# Fitting a nanobody to a Sporomusa HNH protein

The surface this nanobody covers is a helical stretch and its neighboring loops on an HNH endonuclease signature motif containing protein from Sporomusa. It combines a hydrophobic patch with several charged side chains.

Target sequence: MMVTPIPKTPRVSDRKTFERCKSETCEVDGSPTYGIGPHHIITRGASGPDIPENLIQLCWTCHYVKIPAGKYSQDFLFGVVGRRLRKSGEECRKAVRRAMGYAVT

Starting nanobody (VHH): QVQLAESGGGLVQPGGSLRLSCSASGGNVELYFAGWYRQAPGKQRELVASIFLKIREGTNYADSVKGRFTISRDNVEKRVYLEMNNLKPEDTAVYYCNALGLSGEYWGQGTQVTVSS

Nothing here is measured: the structures are predictions, and every effect on binding is a computed judgment of the modelled interface. Residues are numbered sequentially along each chain, without an antibody numbering scheme.

At the start, the binder's Tyr32 and Phe33, in the first binding loop (CDR1), meet target Val28, Phe76 and Arg83. In CDR3, Leu100 lies against target Phe76, Gly79 and Val80, while Leu102 reaches target Lys71, Tyr72 and Phe76. The binder's framework covers target Arg86 to Ser88. Each variant is built on, and compared with, the best design so far, called the parent sequence.

## CDR3 and CDR2 against the target's loops

What happens with Gly101→Trp and Ser103→His, both in CDR3? The variant scores far below the parent sequence. The original residues only graze the target, Gly101 at Phe76 and Ser103 at Ser73 and Asp75, and the new sequence cannot be placed reliably. Two rings may be too bulky for this loop, though neither can be blamed alone.

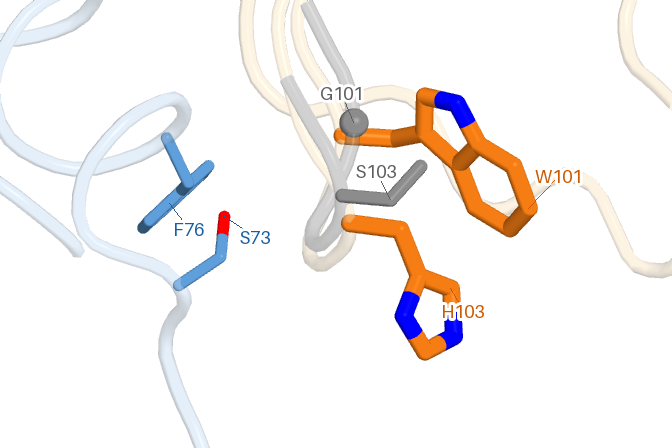
Gly101→Trp and Ser103→His near target Ser73 and Phe76, with old side chains gray, new ones orange and target residues blue. The close-ups each come from a single predicted structure, whose polar contacts are dashed; some don't hold up in repeat predictions, and the text doesn't count them.

How do Lys54→Arg in CDR2 and Gly104→Arg in CDR3 fare? The calculation strongly disfavors them. Position 54 has no stable contact either way. Arg104 skims target Ser73 and Asp75, as glycine does, but no longer Phe76. Binder Ser103 gains a backbone hydrogen bond to target Ser73, while binder Tyr32 leaves target Val28. These small shifts do not explain so large a drop.

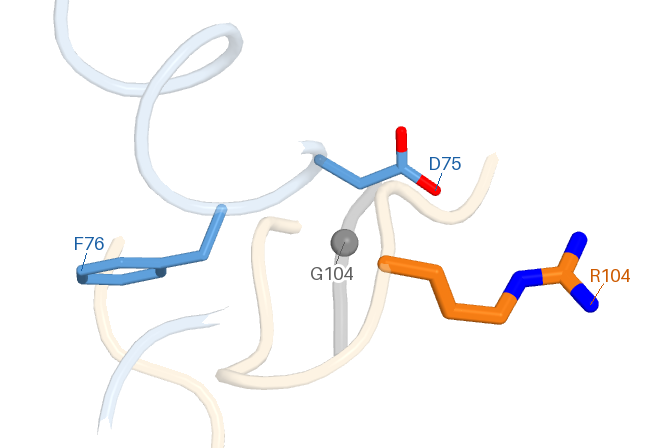
Gly104→Arg beside target Asp75 and Phe76.

What about Phe52→Pro in CDR2 with Leu102→Glu in CDR3? This variant scores above the parent sequence and replaces it. Glu102 gives up leucine's packing against target Tyr72 and Phe76, but forms a salt bridge with target Lys71 and adds a bond between its backbone and that of target Ser73. Pro52 releases target Asp29, which binder Ile55 takes over. Binder Tyr32 gains target Tyr72, and binder Tyr37 loses its hydrogen bond to target Lys87. Pairing an acid with the lysine plausibly helps, although the proline may contribute too.

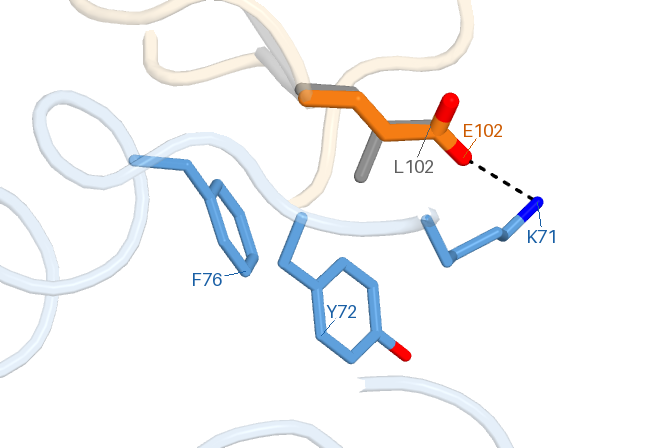
Leu102→Glu with target Lys71, Tyr72 and Phe76.

What follows from Gly101→Leu and Glu102→Asp, neighbors in CDR3? The result is about level, so the parent sequence stays. Leu101 brushes target Phe76 just as glycine does. Asp102 keeps the salt bridge to target Lys71 and the bonds to target Ser73, and also rests on target Tyr72. Either acid appears able to serve here.

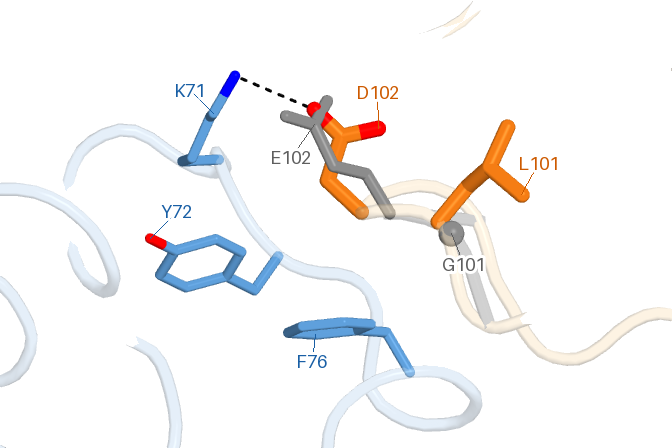
Gly101→Leu and Glu102→Asp near target Lys71, Tyr72 and Phe76.

## CDR3 and CDR1 along the helix

How does CDR3 respond to Asn98→Val and Ser103→Asp? The pair is heavily disfavored, and no dependable binding arrangement emerges. Valine's side chain cannot make the hydrogen bond that Asn98 offers target Arg83, and Asp103 would bring a negative charge near target Asp75. Either could be responsible.

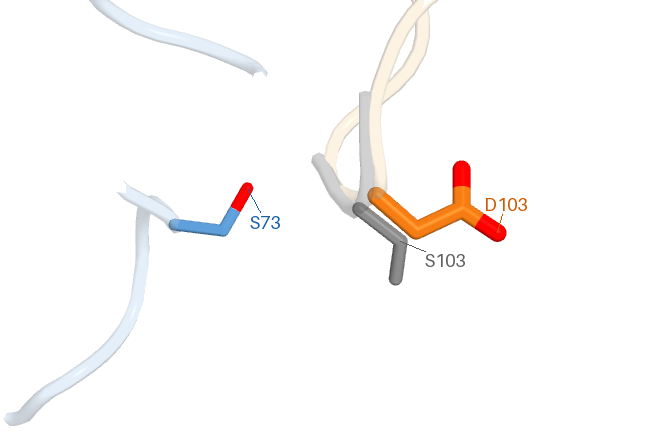
Ser103→Asp next to target Ser73.

And if CDR3 takes Asn98→Ser with Gly104→Ala? This scores below the parent sequence. Ser98 still hydrogen-bonds to target Arg83, but Ala104 loses glycine's light contacts. Binder Glu105 trades its bond to target Gly89 for a salt bridge with that arginine, which loses its bond from binder Ser50. Binder Tyr32 also leaves target Tyr72. New contacts from binder Tyr37 and Ile55, to target Lys87 and Gly30 respectively, apparently do not compensate.

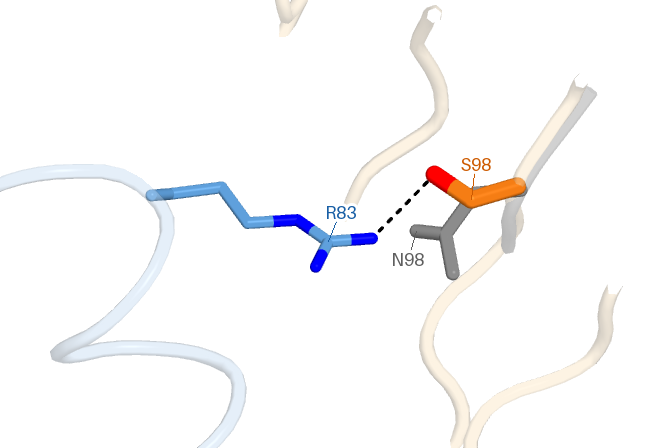
Asn98→Ser beside target Arg83.

What comes of Tyr32→His in CDR1 together with Gly101→Leu and Glu105→Asp in CDR3? The calculation favors the trio, and all three pass into the parent sequence. His32 keeps target Phe76 but gives up Val28 and Tyr72, and Leu101 remains marginal. Asp105 lies against target Asp75 instead of bonding to target Gly89, and two adjacent acids are no obvious advantage.

The benefit may be indirect: binder Tyr37 regains its bond to the backbone of target Lys87, binder Gly104 bonds through its backbone to target Ser73, and binder Ile55 reaches target Gly30.

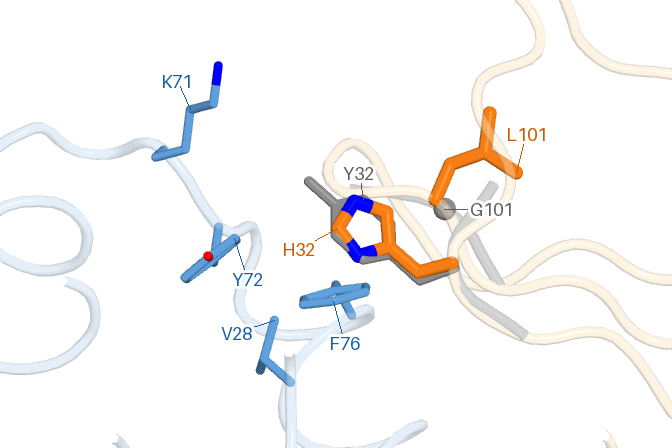
Tyr32→His and Gly101→Leu among target Val28, Lys71, Tyr72 and Phe76.

Where do Leu100→Ile and Gly104→Arg, both in CDR3, leave the design? It falls far below the parent sequence, with no trustworthy placement on the target. Leu100 fits against target Phe76, Gly79, Val80 and Arg83, and isoleucine, branching closer to the backbone, may fit less well. Arginine could also disturb the backbone bond from position 104 to target Ser73.

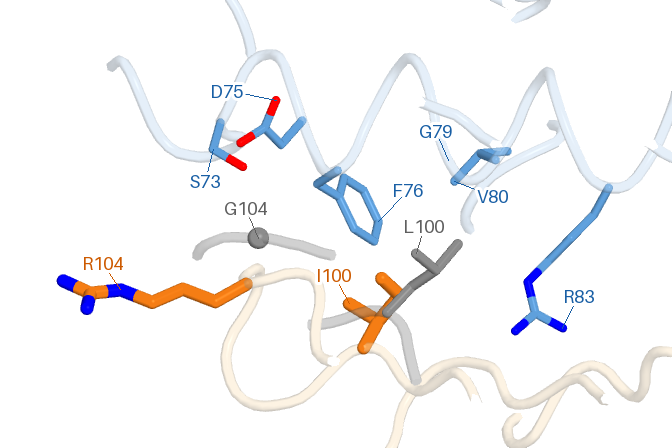
Leu100→Ile and Gly104→Arg, laid onto the earlier design's pose, with target Ser73, Asp75, Phe76, Gly79, Val80 and Arg83.

What is the effect of Gly35→Asn in CDR1 with Leu101→Gly in CDR3? The variant is favored and becomes the parent sequence. Both sites stay peripheral, with Asn35 grazing target Arg83 and Gly101 grazing target Ser73 and Phe76. Elsewhere, binder Phe33 gains target Val28, and a backbone bond to target Arg83 passes from binder Ala34 to Gly58. Binder Ile55 and Tyr61 lose contacts with target Gly30 and Arg86, respectively. This suggests a small resettling, but the contacts give no clear cause for the gain.

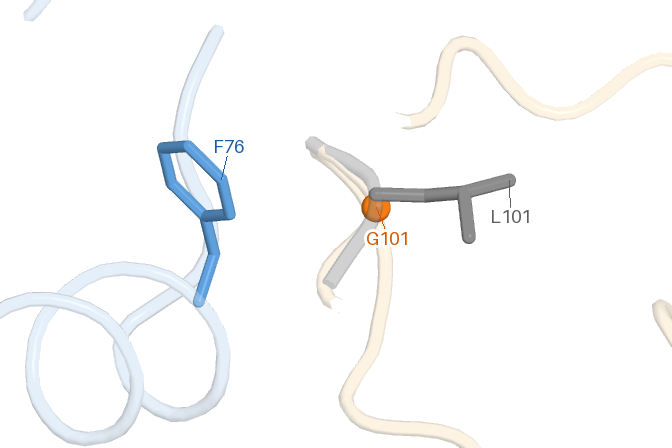
Leu101→Gly near target Phe76.

How do Phe33→Ala in CDR1 and Glu102→Pro in CDR3 compare? They score far below the parent sequence, and the complex is too uncertain to read. Alanine removes a ring that spans target Val28, Val80 and Arg83. Proline has neither a charge for target Lys71 nor a backbone NH to offer target Ser73, so both substitutions are plausible causes.

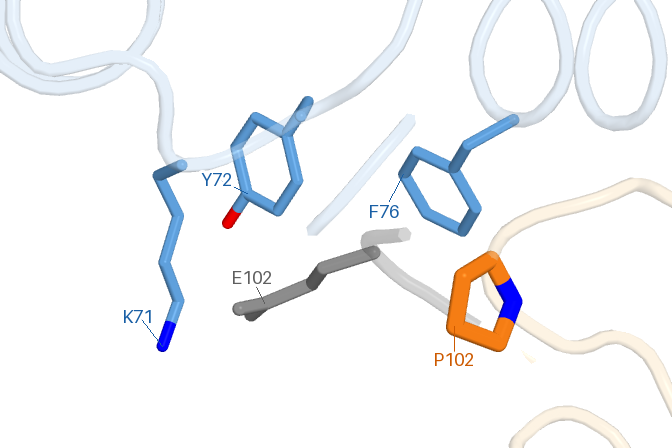
Glu102→Pro with target Lys71, Tyr72 and Phe76.

What if Phe33→Leu in CDR1 comes with Ser103→Val in CDR3? The calculation sharply disfavors the variant and finds no convincing way to seat it. Leucine is hydrophobic but may not cover the patch that the flat ring does. Valine puts a branched, nonpolar group where serine lightly meets target Ser73, which could matter as much.

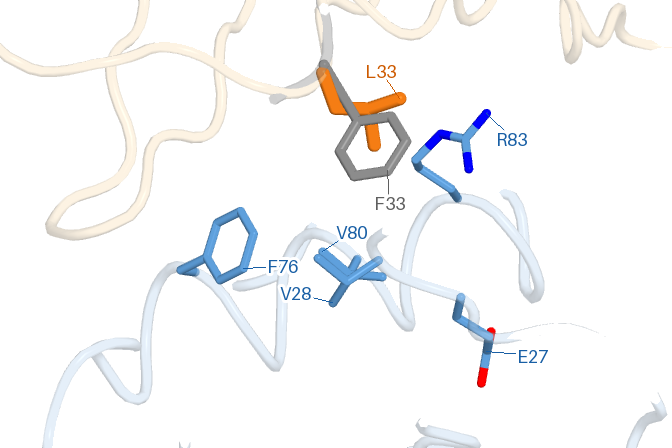
Phe33→Leu, laid onto the earlier design's pose, with target Glu27, Val28, Phe76, Val80 and Arg83.

What do two acids in CDR3, Ser103→Glu and Gly104→Asp, do? They put the variant far below the parent sequence, without a reliable model of the complex. Both original residues skim target Ser73, and Gly104 also skims target Asp75. Added negative charge might repel that aspartate, or strain a loop already carrying binder Glu102 and Asp105.

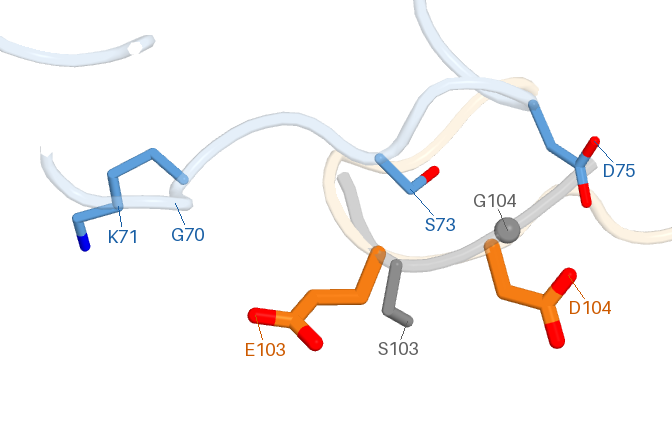
Ser103→Glu and Gly104→Asp near target Gly70, Lys71, Ser73 and Asp75.

## Around target Arg83 and Val28

How does the design take Asn35→Val in CDR1 with Ser50→Asp and Gly58→Asn in CDR2? The combination is strongly disfavored. Asp50 turns serine's hydrogen bond with target Arg83 into a salt bridge, but Asn58 loses the backbone bond to that arginine and Val35 makes no lasting contact. Binder Tyr37 leaves target Lys87 and binder Leu47 leaves the arginine, although binder Tyr61 recovers its bond to target Arg86. The new salt bridge seems not to repay the losses around it.

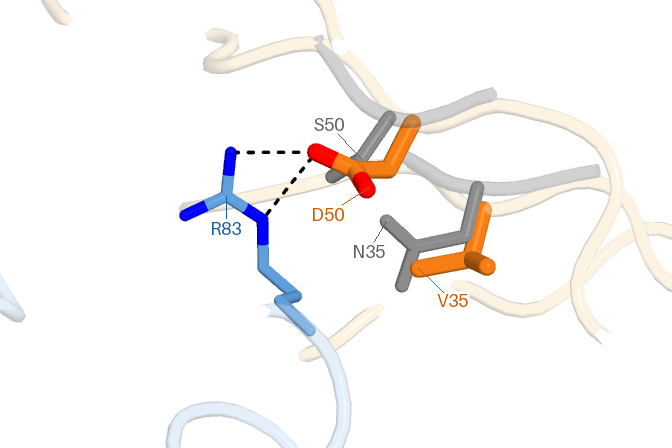
Ser50→Asp and Asn35→Val around target Arg83.

What changes with Pro52→Lys and Ile55→Tyr in CDR2? The variant roughly ties with the parent sequence, which is kept. Lys52, like proline, only brushes target Arg83. Tyr55 holds target Asp29 and extends to Val28, while binder Gly58 loses its backbone bond to the arginine. The gain and loss may cancel.

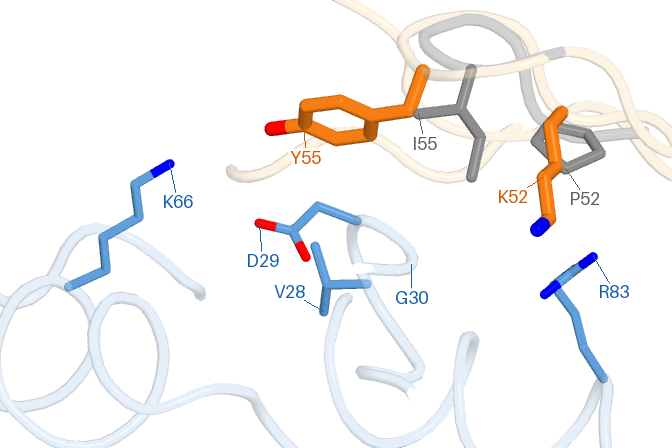
Pro52→Lys and Ile55→Tyr with target Val28, Asp29, Gly30, Lys66 and Arg83.

What about Ser50→Tyr in CDR2 alongside Glu102→Ser in CDR3? The pair scores far below the parent sequence. Tyr50 lies against target Arg83 without serine's hydrogen bond. Binder Asn35 now rests there too, but binder Gly58 loses its bond. Ser102 retains target Tyr72 and the backbone pairing with target Ser73, yet loses target Lys71. Shedding polar contacts at both basic residues is a likely cost.

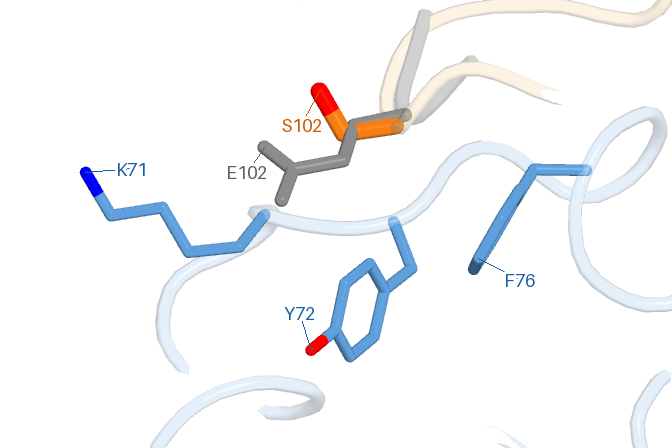
Glu102→Ser beside target Lys71, Tyr72 and Phe76.

How do two isoleucines fare, Phe33→Ile in CDR1 and Leu100→Ile in CDR3? They are disfavored by a wide margin, and the binder's position becomes uncertain. The original side chains share target Val80 and Arg83. Since both replacements are hydrophobic, the result suggests that shape matters at one or both sites.

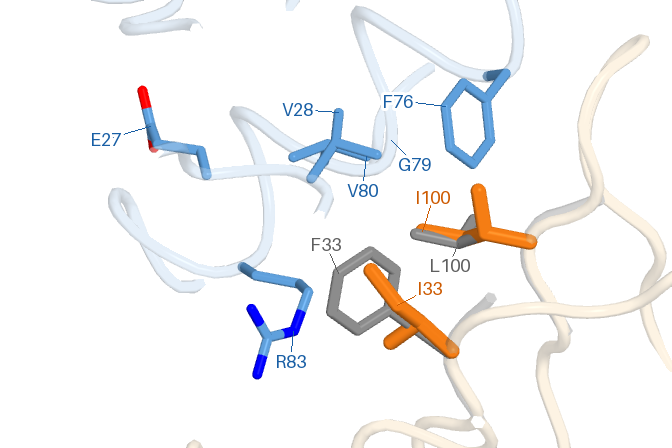
Phe33→Ile and Leu100→Ile, laid onto the earlier design's pose, with target Glu27, Val28, Phe76, Gly79, Val80 and Arg83.

## The rim of the interface

What results from Pro52→Trp in CDR2 and Asp105→Leu in CDR3? The variant lands far below the parent sequence and has no credible docked arrangement. Pro52 hardly meets target Arg83, and Asp105 lies against target Asp75. Position 52 has accommodated phenylalanine and lysine, so suspicion falls on tryptophan's greater bulk or on a nonpolar leucine beside a charged target residue.

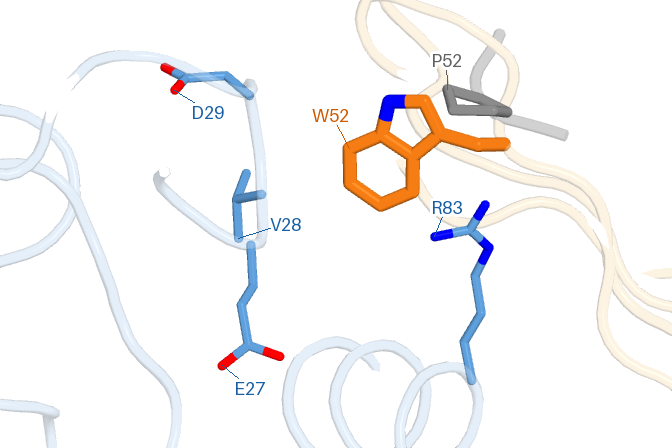
Pro52→Trp near target Glu27, Val28, Asp29 and Arg83.

Where do Glu30→Ser in CDR1 and Ser103→Arg in CDR3 lead? The calculation heavily disfavors them. Ser30 loses glutamate's faint contact with target Lys71. Arg103 adds hydrogen bonds to target Gly70 and Ser73, while binder Glu102 loses one of its bonds to that serine. Removing an acid and adding a base near the target's lysine may outweigh the new bonds.

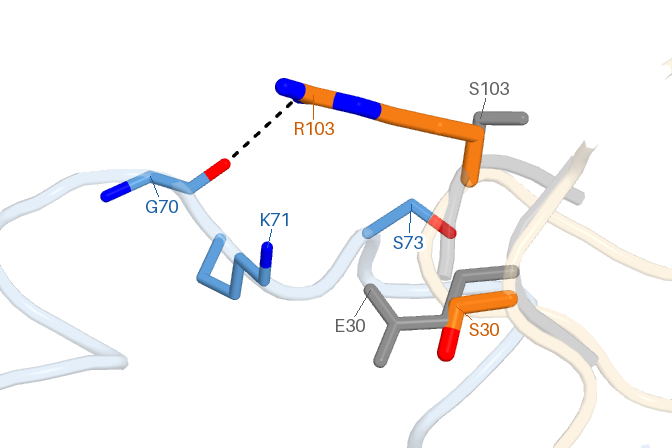
Glu30→Ser and Ser103→Arg with target Gly70, Lys71 and Ser73.

What happens with a substitution in each CDR, Glu30→Gln, Ser50→Ile and Asp105→Trp? This variant scores far below the parent sequence and cannot be positioned with confidence. Glutamine removes a charge near target Lys71, isoleucine lacks the hydroxyl for bonding to target Arg83, and tryptophan may crowd target Asp75. Their effects cannot be separated.

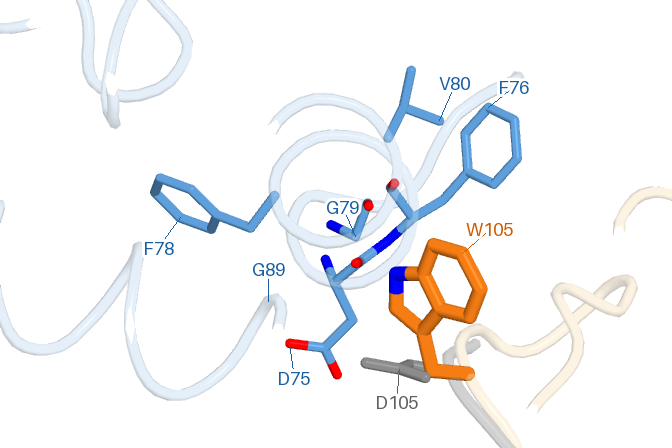
Asp105→Trp, laid onto the earlier design's pose, with target Asp75, Phe76, Phe78, Gly79, Val80 and Gly89.

## The whole interface

The best design is the parent sequence established by Gly35→Asn and Leu101→Gly. It differs from the start by Tyr32→His, Gly35→Asn, Phe52→Pro, Leu102→Glu and Glu105→Asp, with position 101 back at glycine. It scores far above the starting nanobody, and its interface is predicted with confidence.

Final sequence: QVQLAESGGGLVQPGGSLRLSCSASGGNVELHFANWYRQAPGKQRELVASIPLKIREGTNYADSVKGRFTISRDNVEKRVYLEMNNLKPEDTAVYYCNALGESGDYWGQGTQVTVSS

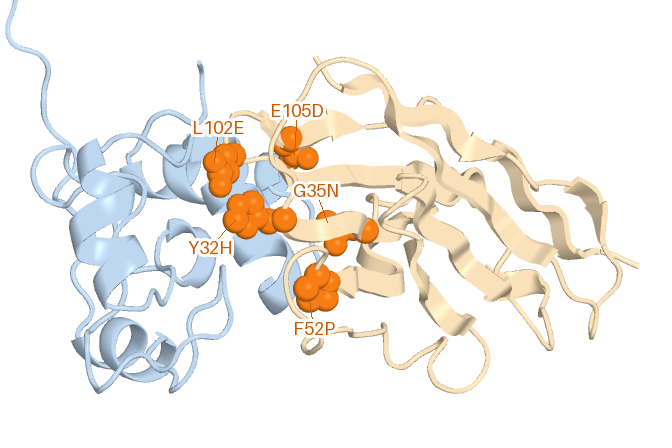
The final complex, with the target pale blue, the binder pale orange and side chains that differ from the start as orange spheres.

The predictions favor a hydrophobic center with a particular shape: binder Phe33 over target Val28, Val80 and Arg83, binder Leu100 against the helix, and binder His32 on target Phe76. Beside it, they favor an acid at binder position 102, glutamate or apparently aspartate, that pairs with target Lys71 while its backbone bonds to target Ser73. Small residues suit the approach to target Arg83, where binder Ser50 and the Gly58 backbone supply hydrogen bonds. Framework residues Tyr37, Leu47, Asn60 and Trp107 complete the interface along target Arg86 to Ser88.

Binder positions 52, 55 and 101 allow some variety. Every variant that replaces binder Phe33, Ser50, Asn98, Leu100, Ser103 or Gly104 is disfavored, although none of these substitutions is tested alone. On that evidence, the predictions favor keeping positions 103 and 104 small and uncharged, retaining the acids at 30 and 102, and avoiding both reshaped side chains at 33 and 100 and large hydrophobic ones at 50 and 105.